Engineer: How does a nanobody grip a surface where acidic side chains lie among tyrosines, so that it must both cover rings and give carboxylates a partner in place of water? The target is a lipocalin family protein from Flavobacteriaceae.

Target sequence: MRKTFTYFFALFFLFISCSTDSETPEENPEDTVSLIGTWYFILYLDDEGEEPATECDGKDYLTFKEDGSFDYGYHYIVGQECENTGGNQTGAWSYITDKVIELDYGNNDTYEVPFSIEDNVLTLTLDEGEGEYQEKYEKEE

Starting nanobody: QVQLQESGGGLVQPGGSLRLSCAASGTNILVNTMGWYRQAPGKERELVASIRTRDRPKYAESVEGRFTISRDNVKNTLYLQMNSLKPEDTAMYYCRDFVHESWGQGTQVTVSS

The predicted pose of the binder on its target:
């Protein structure tokens, strides 16, 4: 009898045990700050320079949730009041890599966004066809 | 499907004003960069103004100080307020959704005495 049984199950079982170590949950030991949570806008940066958040648009937020949803909201001066125009909205997110997320705002508004987190500051790098720019957010609390 | 519908063009004398509108559907203009382009006969389409999230506008040098891009988040509508119009502003004006690379059909602006 030649081939059938033997070698592959035993080796495959051992390799399955070894390869389950590559199931690494996306834990990132160097990254002490998780993306999960609420982040407030603090800075816009493009090829023309930096623009810090105003008191009003500094209330703009992103909330990333473990279920793969994210909430977001934008704030604008209406008259003399800062208002959350358009209300709070919900999209979907996921990791593409450990340095790139996908943000899906619905209606085919999907973005692949390079990101980094350093000292409670989230940086998103965006390019919608008009050139690259960055938005920085500070984690709540 | 993204749909963009421009309106508000017309004939106006030099120094006059017009307000263009772009009604959008199938896209959320709150989060998407939107813009206005124009094309005069025999010329390439050129960017006039764009607006990013948080109402961050950019303008072509030739229109800065005279044109204002804005949007109404409730109506999902993009605007271009054009003041102090000059004959060289005569063109077909197009709304664009940069994210979906979508265009409207255009609206004609003619500045002539």
């Amino acid at each position: 009898m030649r081939k059938t049984f033997t070698y592959f199950f035993a080796l495959f079982f051992l390799f399955i045990s070894c390869s389950t170590d590559s199931e690494t949950p996306e834990e990132n030991p160097e990254d002490t700050v998780s993306l999960i949570g609420t982040w407030y806008f603090i800075l816009y940066l493009d090829d023309e320079g930096e623009e810090p958040a105003t008191e009003c648009d500094g209330k703009d937020y992103l909330t990333f949730k473990e279920d793969g949803s994210f909430d977001y909201g934008y704030h604008y001066i209406v008259g003399q009041e800062c208002e959350n125009t358009g209300g709070n909205q919900t999209g979907a997110w996921s990791y593409i890599t450990d340095k790139v997320i996908e943000l899906d705002y619905g209606n085919n508004d999907t973005y692949e966004v390079p990101f980094s987190i350093e000292d409670n500051v989230l940086t998103l790098t965006l390019d919608e066809g008009e050139g690259e720019y960055q938005e920085k957010y500070e984690k709540e609390e | 499907q993204v749909q963009l519908q421009e309106s508000g063009g017309g004939l106006v004398q030099p120094g006059g004003s017009l307000r263009l509108s772009c009604a959008a559907s199938g896209t959320n203009i709150l989060v998407n960069t939107m813009g206005w382009y124009r094309q005069a006969p025999g010329k390439e389409r050129e960017l006039v103004a764009s607006i990013r999230t948080r109402d961050r506008p950019k303008y072509a040098e030739s229109v800065e100080g005279r044109f204002t891009i804005s949007r109404d988040n409730v109506k999902n509508t993009l605007y271009l307020q054009m003041n102090s119009l000059k004959p060289e502003d005569t063109a077909m004006y197009y709304c664009r959704d940069f994210v979906h690379e979508s265009w409207g059909q255009g609206t004609q602006v003619t500045v002539s005495s």

Analyst: Every structure and outcome here is a computer prediction, with no laboratory measurement behind it. Numbering runs sequentially along each chain, not by an antibody scheme.

Engineer: The first round combines T33H in CDR1, S50T in CDR2 and F98Y in CDR3. What happens?

Analyst: The combination is predicted to impair binding and is dropped. Originally, Thr33 hydrogen-bonds to target Glu128, while Ser50 bonds to target Glu130 and Phe98 lies against it. The variant cannot be placed reliably on the target, and no single substitution can be blamed.

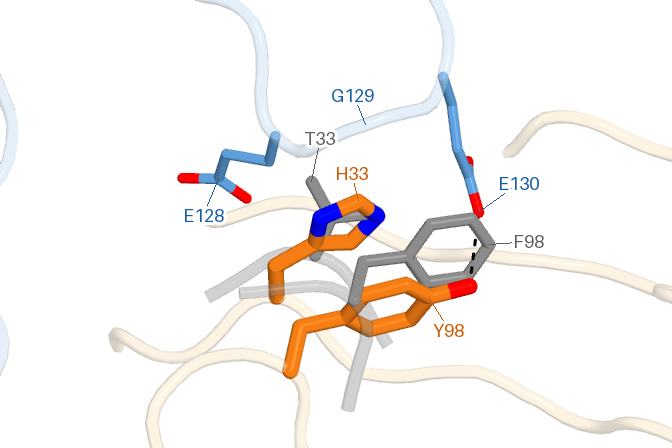
T33H and F98Y beside target Glu128, Gly129 and Glu130, with old side chains gray, new ones orange and target residues blue. These views use one predicted model apiece and draw its polar contacts as dashes; only those that persist from model to model count as bonds in the text.

Engineer: What about V31R in CDR1?

Analyst: The prediction is essentially unchanged, so Val31 stays. Valine touches target Tyr72, Tyr74 and Tyr105, and arginine trades the Tyr72 contact for a salt bridge to Asp109. Binder Asn28 and Asn32 lose hydrogen bonds, which may cancel that gain.

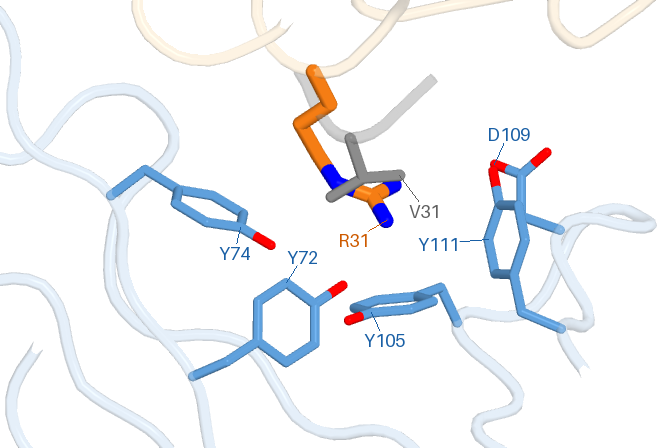
V31R with target Tyr72, Tyr74, Tyr105 and Asp109.

Engineer: And R54H in CDR2?

Analyst: It is predicted to improve binding greatly and is carried forward. Arginine forms salt bridges with target Asp60 and Glu135. Histidine hydrogen-bonds to both, keeps the bond to Tyr137, and nestles against Phe41, Tyr74 and Tyr137. A compact polar ring probably suits this aromatic, acidic pocket better than a long charged chain. Binder Val31, Arg56 and Phe98 also gain contacts.

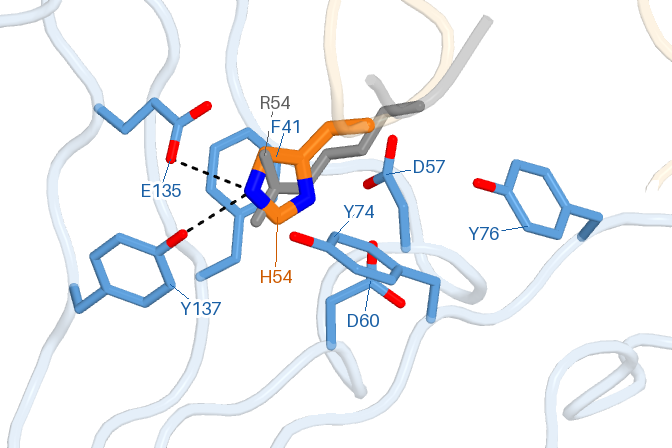
R54H among target Phe41, Asp60, Tyr74, Glu135 and Tyr137.

Engineer: How do N28K and N32H in CDR1 fare together with T53P in CDR2?

Analyst: They come out ahead in the prediction, and all join the best design so far. Where Asn28 bonds to target Gln89, Lys28 bonds to Tyr72 and the Tyr105 backbone, and through its own backbone to Asp109. His32 keeps asparagine's bond to target Tyr111 but not to Asp109. Pro53 gives up threonine's bond to target Glu135 and only grazes the surface. Lysine's reach may outweigh the losses, but this round cannot assign credit.

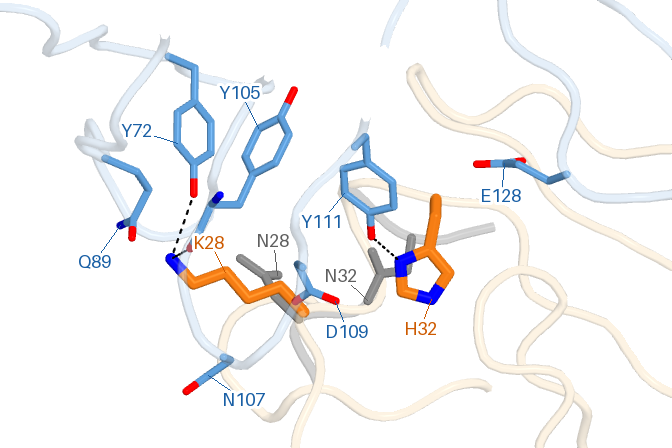
N28K and N32H near target Tyr72, Gln89, Tyr105, Asp109 and Tyr111.

Engineer: What does V99S do in CDR3?

Analyst: The predicted effect is positive, and Ser99 is kept. Valine rests against target Tyr111 and Glu128. Serine still meets the tyrosine and hydrogen-bonds to the glutamate, which plausibly prefers a hydroxyl neighbor to a methyl group.

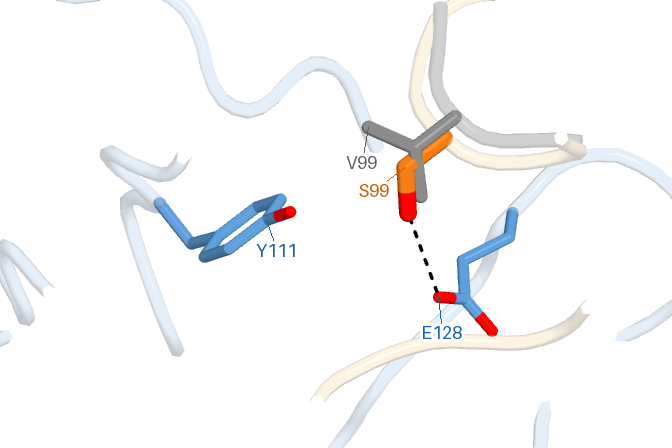
V99S beside target Tyr111 and Glu128.

Engineer: How does L30I in CDR1 compare?

Analyst: It comes out level in the prediction, so Leu30 remains. Both isomers touch target Tyr74. Isoleucine also reaches Tyr76, but binder framework residue Asn73 stops packing there and bonds to the target Thr85 backbone, so contacts seem merely redistributed.

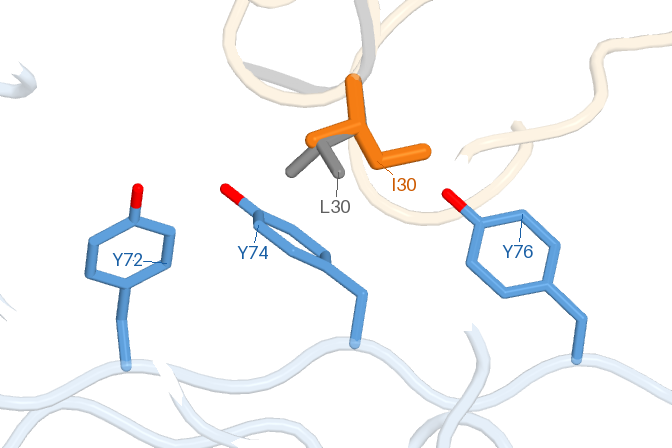
L30I with target Tyr72, Tyr74 and Tyr76.

Engineer: And an aromatic ring there, L30F?

Analyst: The predicted effect is neutral, and leucine stays. Phenylalanine lies on the same target Tyr74. Elsewhere, binder Pro53 gains contact with target Tyr133, while binder Lys28 loses hydrogen bonds.

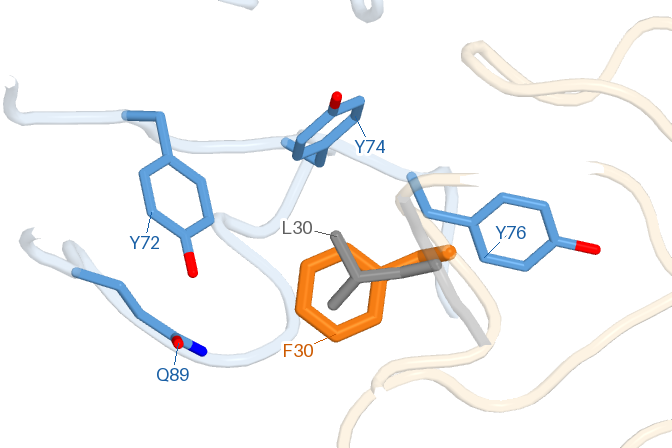
L30F near target Tyr72, Tyr74, Tyr76 and Gln89.

Engineer: What follows from P57T in CDR2?

Analyst: Predicted binding hardly moves, and the substitution is set aside. Neither proline nor threonine makes lasting contact with the target, which is probably why.

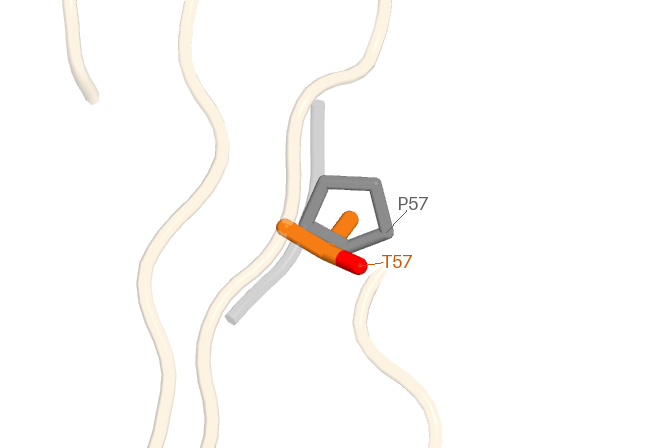
P57T, with no target residue close enough to draw.

Engineer: What about L30V, a shorter side chain in CDR1?

Analyst: It ties with the best design so far in the prediction and is not adopted. Valine, like leucine, touches target Tyr74, a contact that apparently accepts hydrophobic side chains of several shapes.

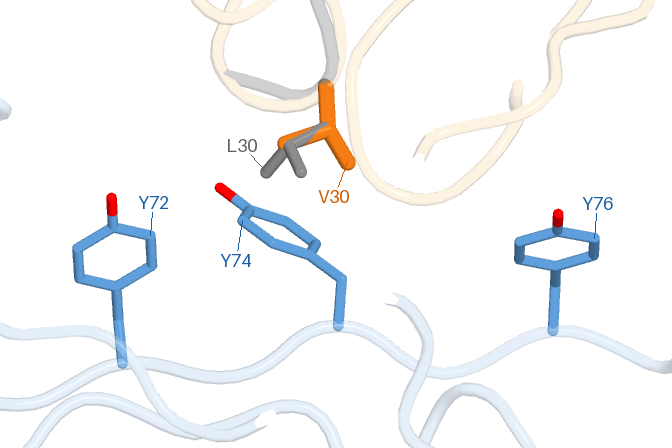
L30V beside target Tyr72, Tyr74 and Tyr76.

Engineer: Suppose CDR2 takes P53S, H54T and D55Q at once?

Analyst: That design falls far behind in the prediction and is discarded. Ser53 settles against target Tyr74, but Thr54 lacks histidine's hydrogen bonds to Asp60, Glu135 and Tyr137, and Gln55 loses aspartate's contact with Tyr76. Binder Arg52 also loses its salt bridge and its bonds to the target backbone. Removing histidine is a likely cause, though it is not tested alone here.

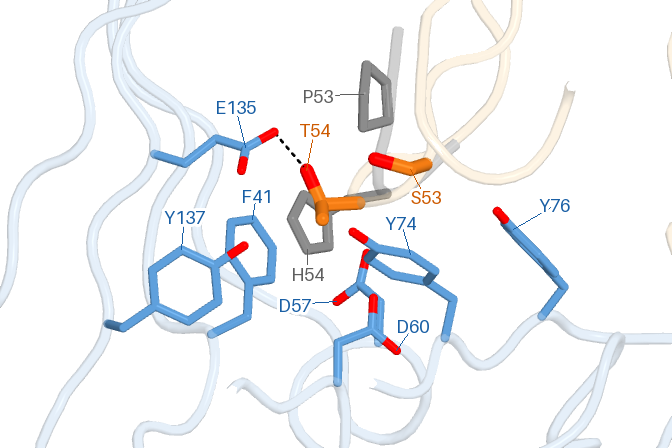
H54T and P53S among target Phe41, Asp60, Tyr74, Glu135 and Tyr137.

Engineer: What does R52Q do in the same loop?

Analyst: The predicted effect is negative, so Arg52 stays. Arginine lies against target Tyr44 and Tyr133, pairs with Asp46, and hydrogen-bonds to Tyr44 and the backbone of Glu130 and Gly131. Glutamine keeps only the Tyr44 contacts, presumably lacking the charge and length for the rest.

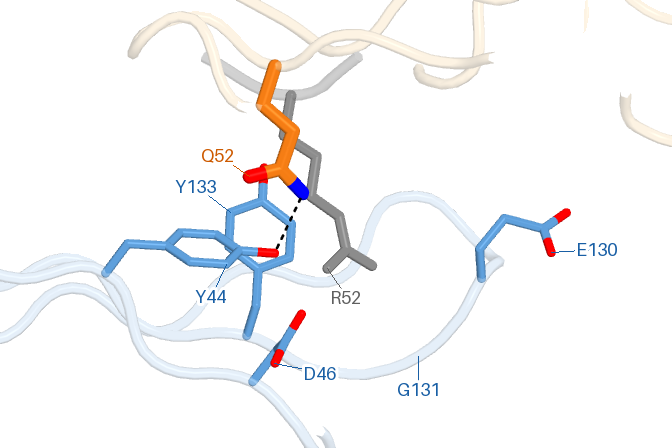
R52Q with target Tyr44, Asp46, Glu130, Gly131 and Tyr133.

Engineer: H32N restores an original CDR1 residue. How does it fare?

Analyst: Predicted binding is about the same, and His32 is retained. Histidine now rests against target Tyr111, whereas asparagine hydrogen-bonds to it and to Asp109. Either seems adequate, suggesting that the earlier joint gain owes more to Lys28, Pro53 or both.

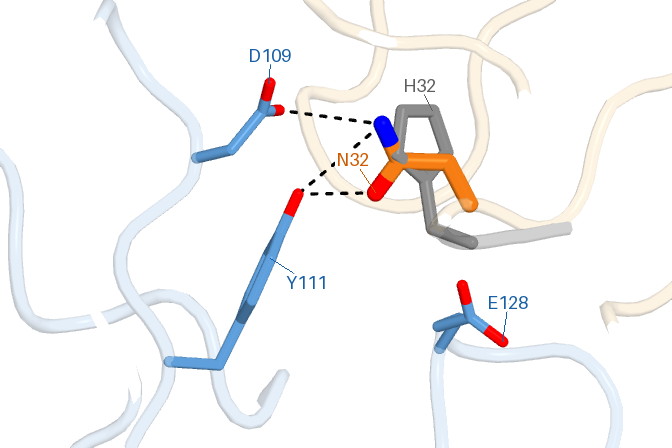
H32N near target Asp109, Tyr111 and Glu128.

Engineer: And F98L in CDR3?

Analyst: It makes no appreciable difference to the prediction, so Phe98 remains. Leucine covers target Glu130 as phenylalanine does, which suggests that an aromatic ring is optional.

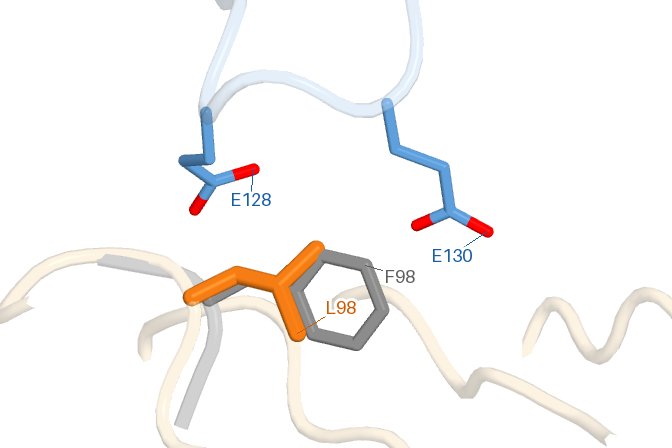
F98L beside target Glu128 and Glu130.

Engineer: What happens with R52S in CDR2?

Analyst: It is predicted to impair binding severely and is rejected. Serine holds none of arginine's contacts, not even those with target Tyr44 that glutamine preserves, which may explain the larger loss. New contacts from binder His32 and Pro53 do not compensate.

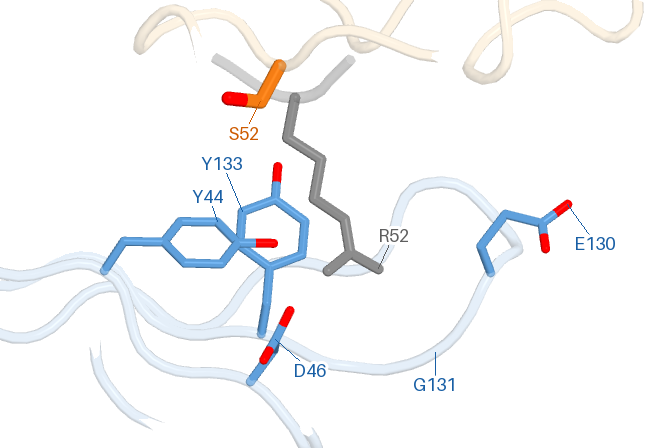
R52S with target Tyr44, Asp46, Glu130, Gly131 and Tyr133.

Engineer: How does F98Y do by itself?

Analyst: The predicted effect is neutral, and phenylalanine stays. Tyrosine leans on target Glu130 in the same way, with no new bond from its hydroxyl. This points toward T33H or S50T in the first round's setback, although the surrounding design now differs.

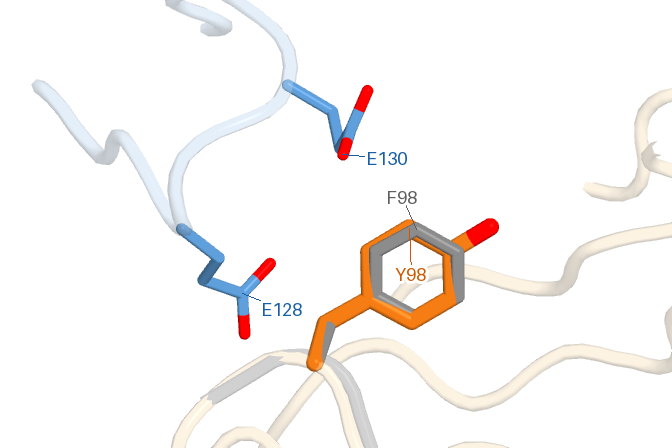
F98Y next to target Glu128 and Glu130.

Engineer: And removing that side chain with F98G?

Analyst: Glycine comes out behind in the prediction and is not kept. It loses the contact with target Glu130 and only brushes Glu128. Since phenylalanine, leucine and tyrosine all serve, bulk seems to matter, though glycine may also loosen the loop.

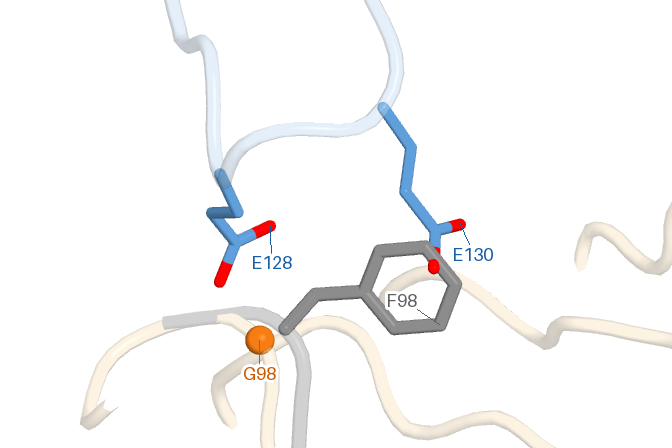
F98G near target Glu128 and Glu130.

Engineer: Which design is best overall?

Analyst: The one carrying N28K, N32H, T53P, R54H and V99S. It comes out far ahead of the start in the prediction, with a confidently modelled interface.

Final sequence: QVQLQESGGGLVQPGGSLRLSCAASGTKILVHTMGWYRQAPGKERELVASIRPHDRPKYAESVEGRFTISRDNVKNTLYLQMNSLKPEDTAMYYCRDFSHESWGQGTQVTVSS

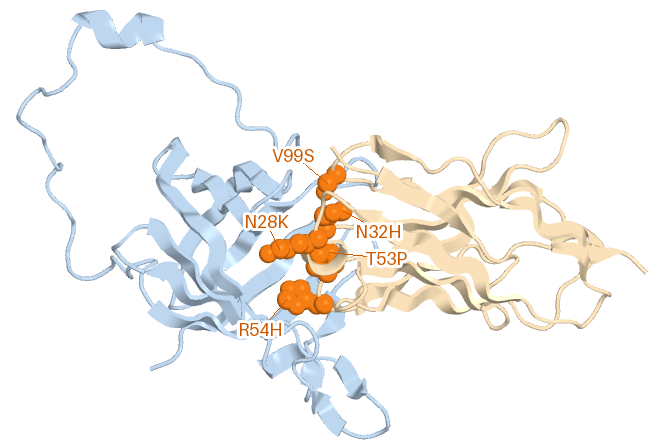
The whole final complex, with the target pale blue, the binder pale orange and side chains that differ from the start as orange spheres.

Engineer: So what does this target want from a binder?

Analyst: The predictions favor side chains that hydrogen-bond to its acids while lying against its aromatic rings. CDR2 offers the clearest cases: a long, positive Arg52 spanning target Tyr44, Asp46 and Tyr133, and a compact His54 bonding to Asp60, Glu135 and Tyr137. In CDR3 they favor a small hydroxyl side chain at 99, facing target Glu128, and bulk at 98, over Glu130. In CDR1, Lys28 may help, though its effect is never isolated.

Binder Thr33 and Ser50 add hydrogen bonds, and Arg56 and Lys58 add salt bridges, but none is varied alone. Positions 30, 32 and 57 tolerate the alternatives tried. The predictions argue against shorter, neutral residues at 52, glycine at 98, and the combined substitutions tried at 53 to 55 or at 33, 50 and 98. They also give no general reward for positive charge on this acidic surface: arginine is favored at 52, makes no difference at 31, and is far outdone by histidine at 54.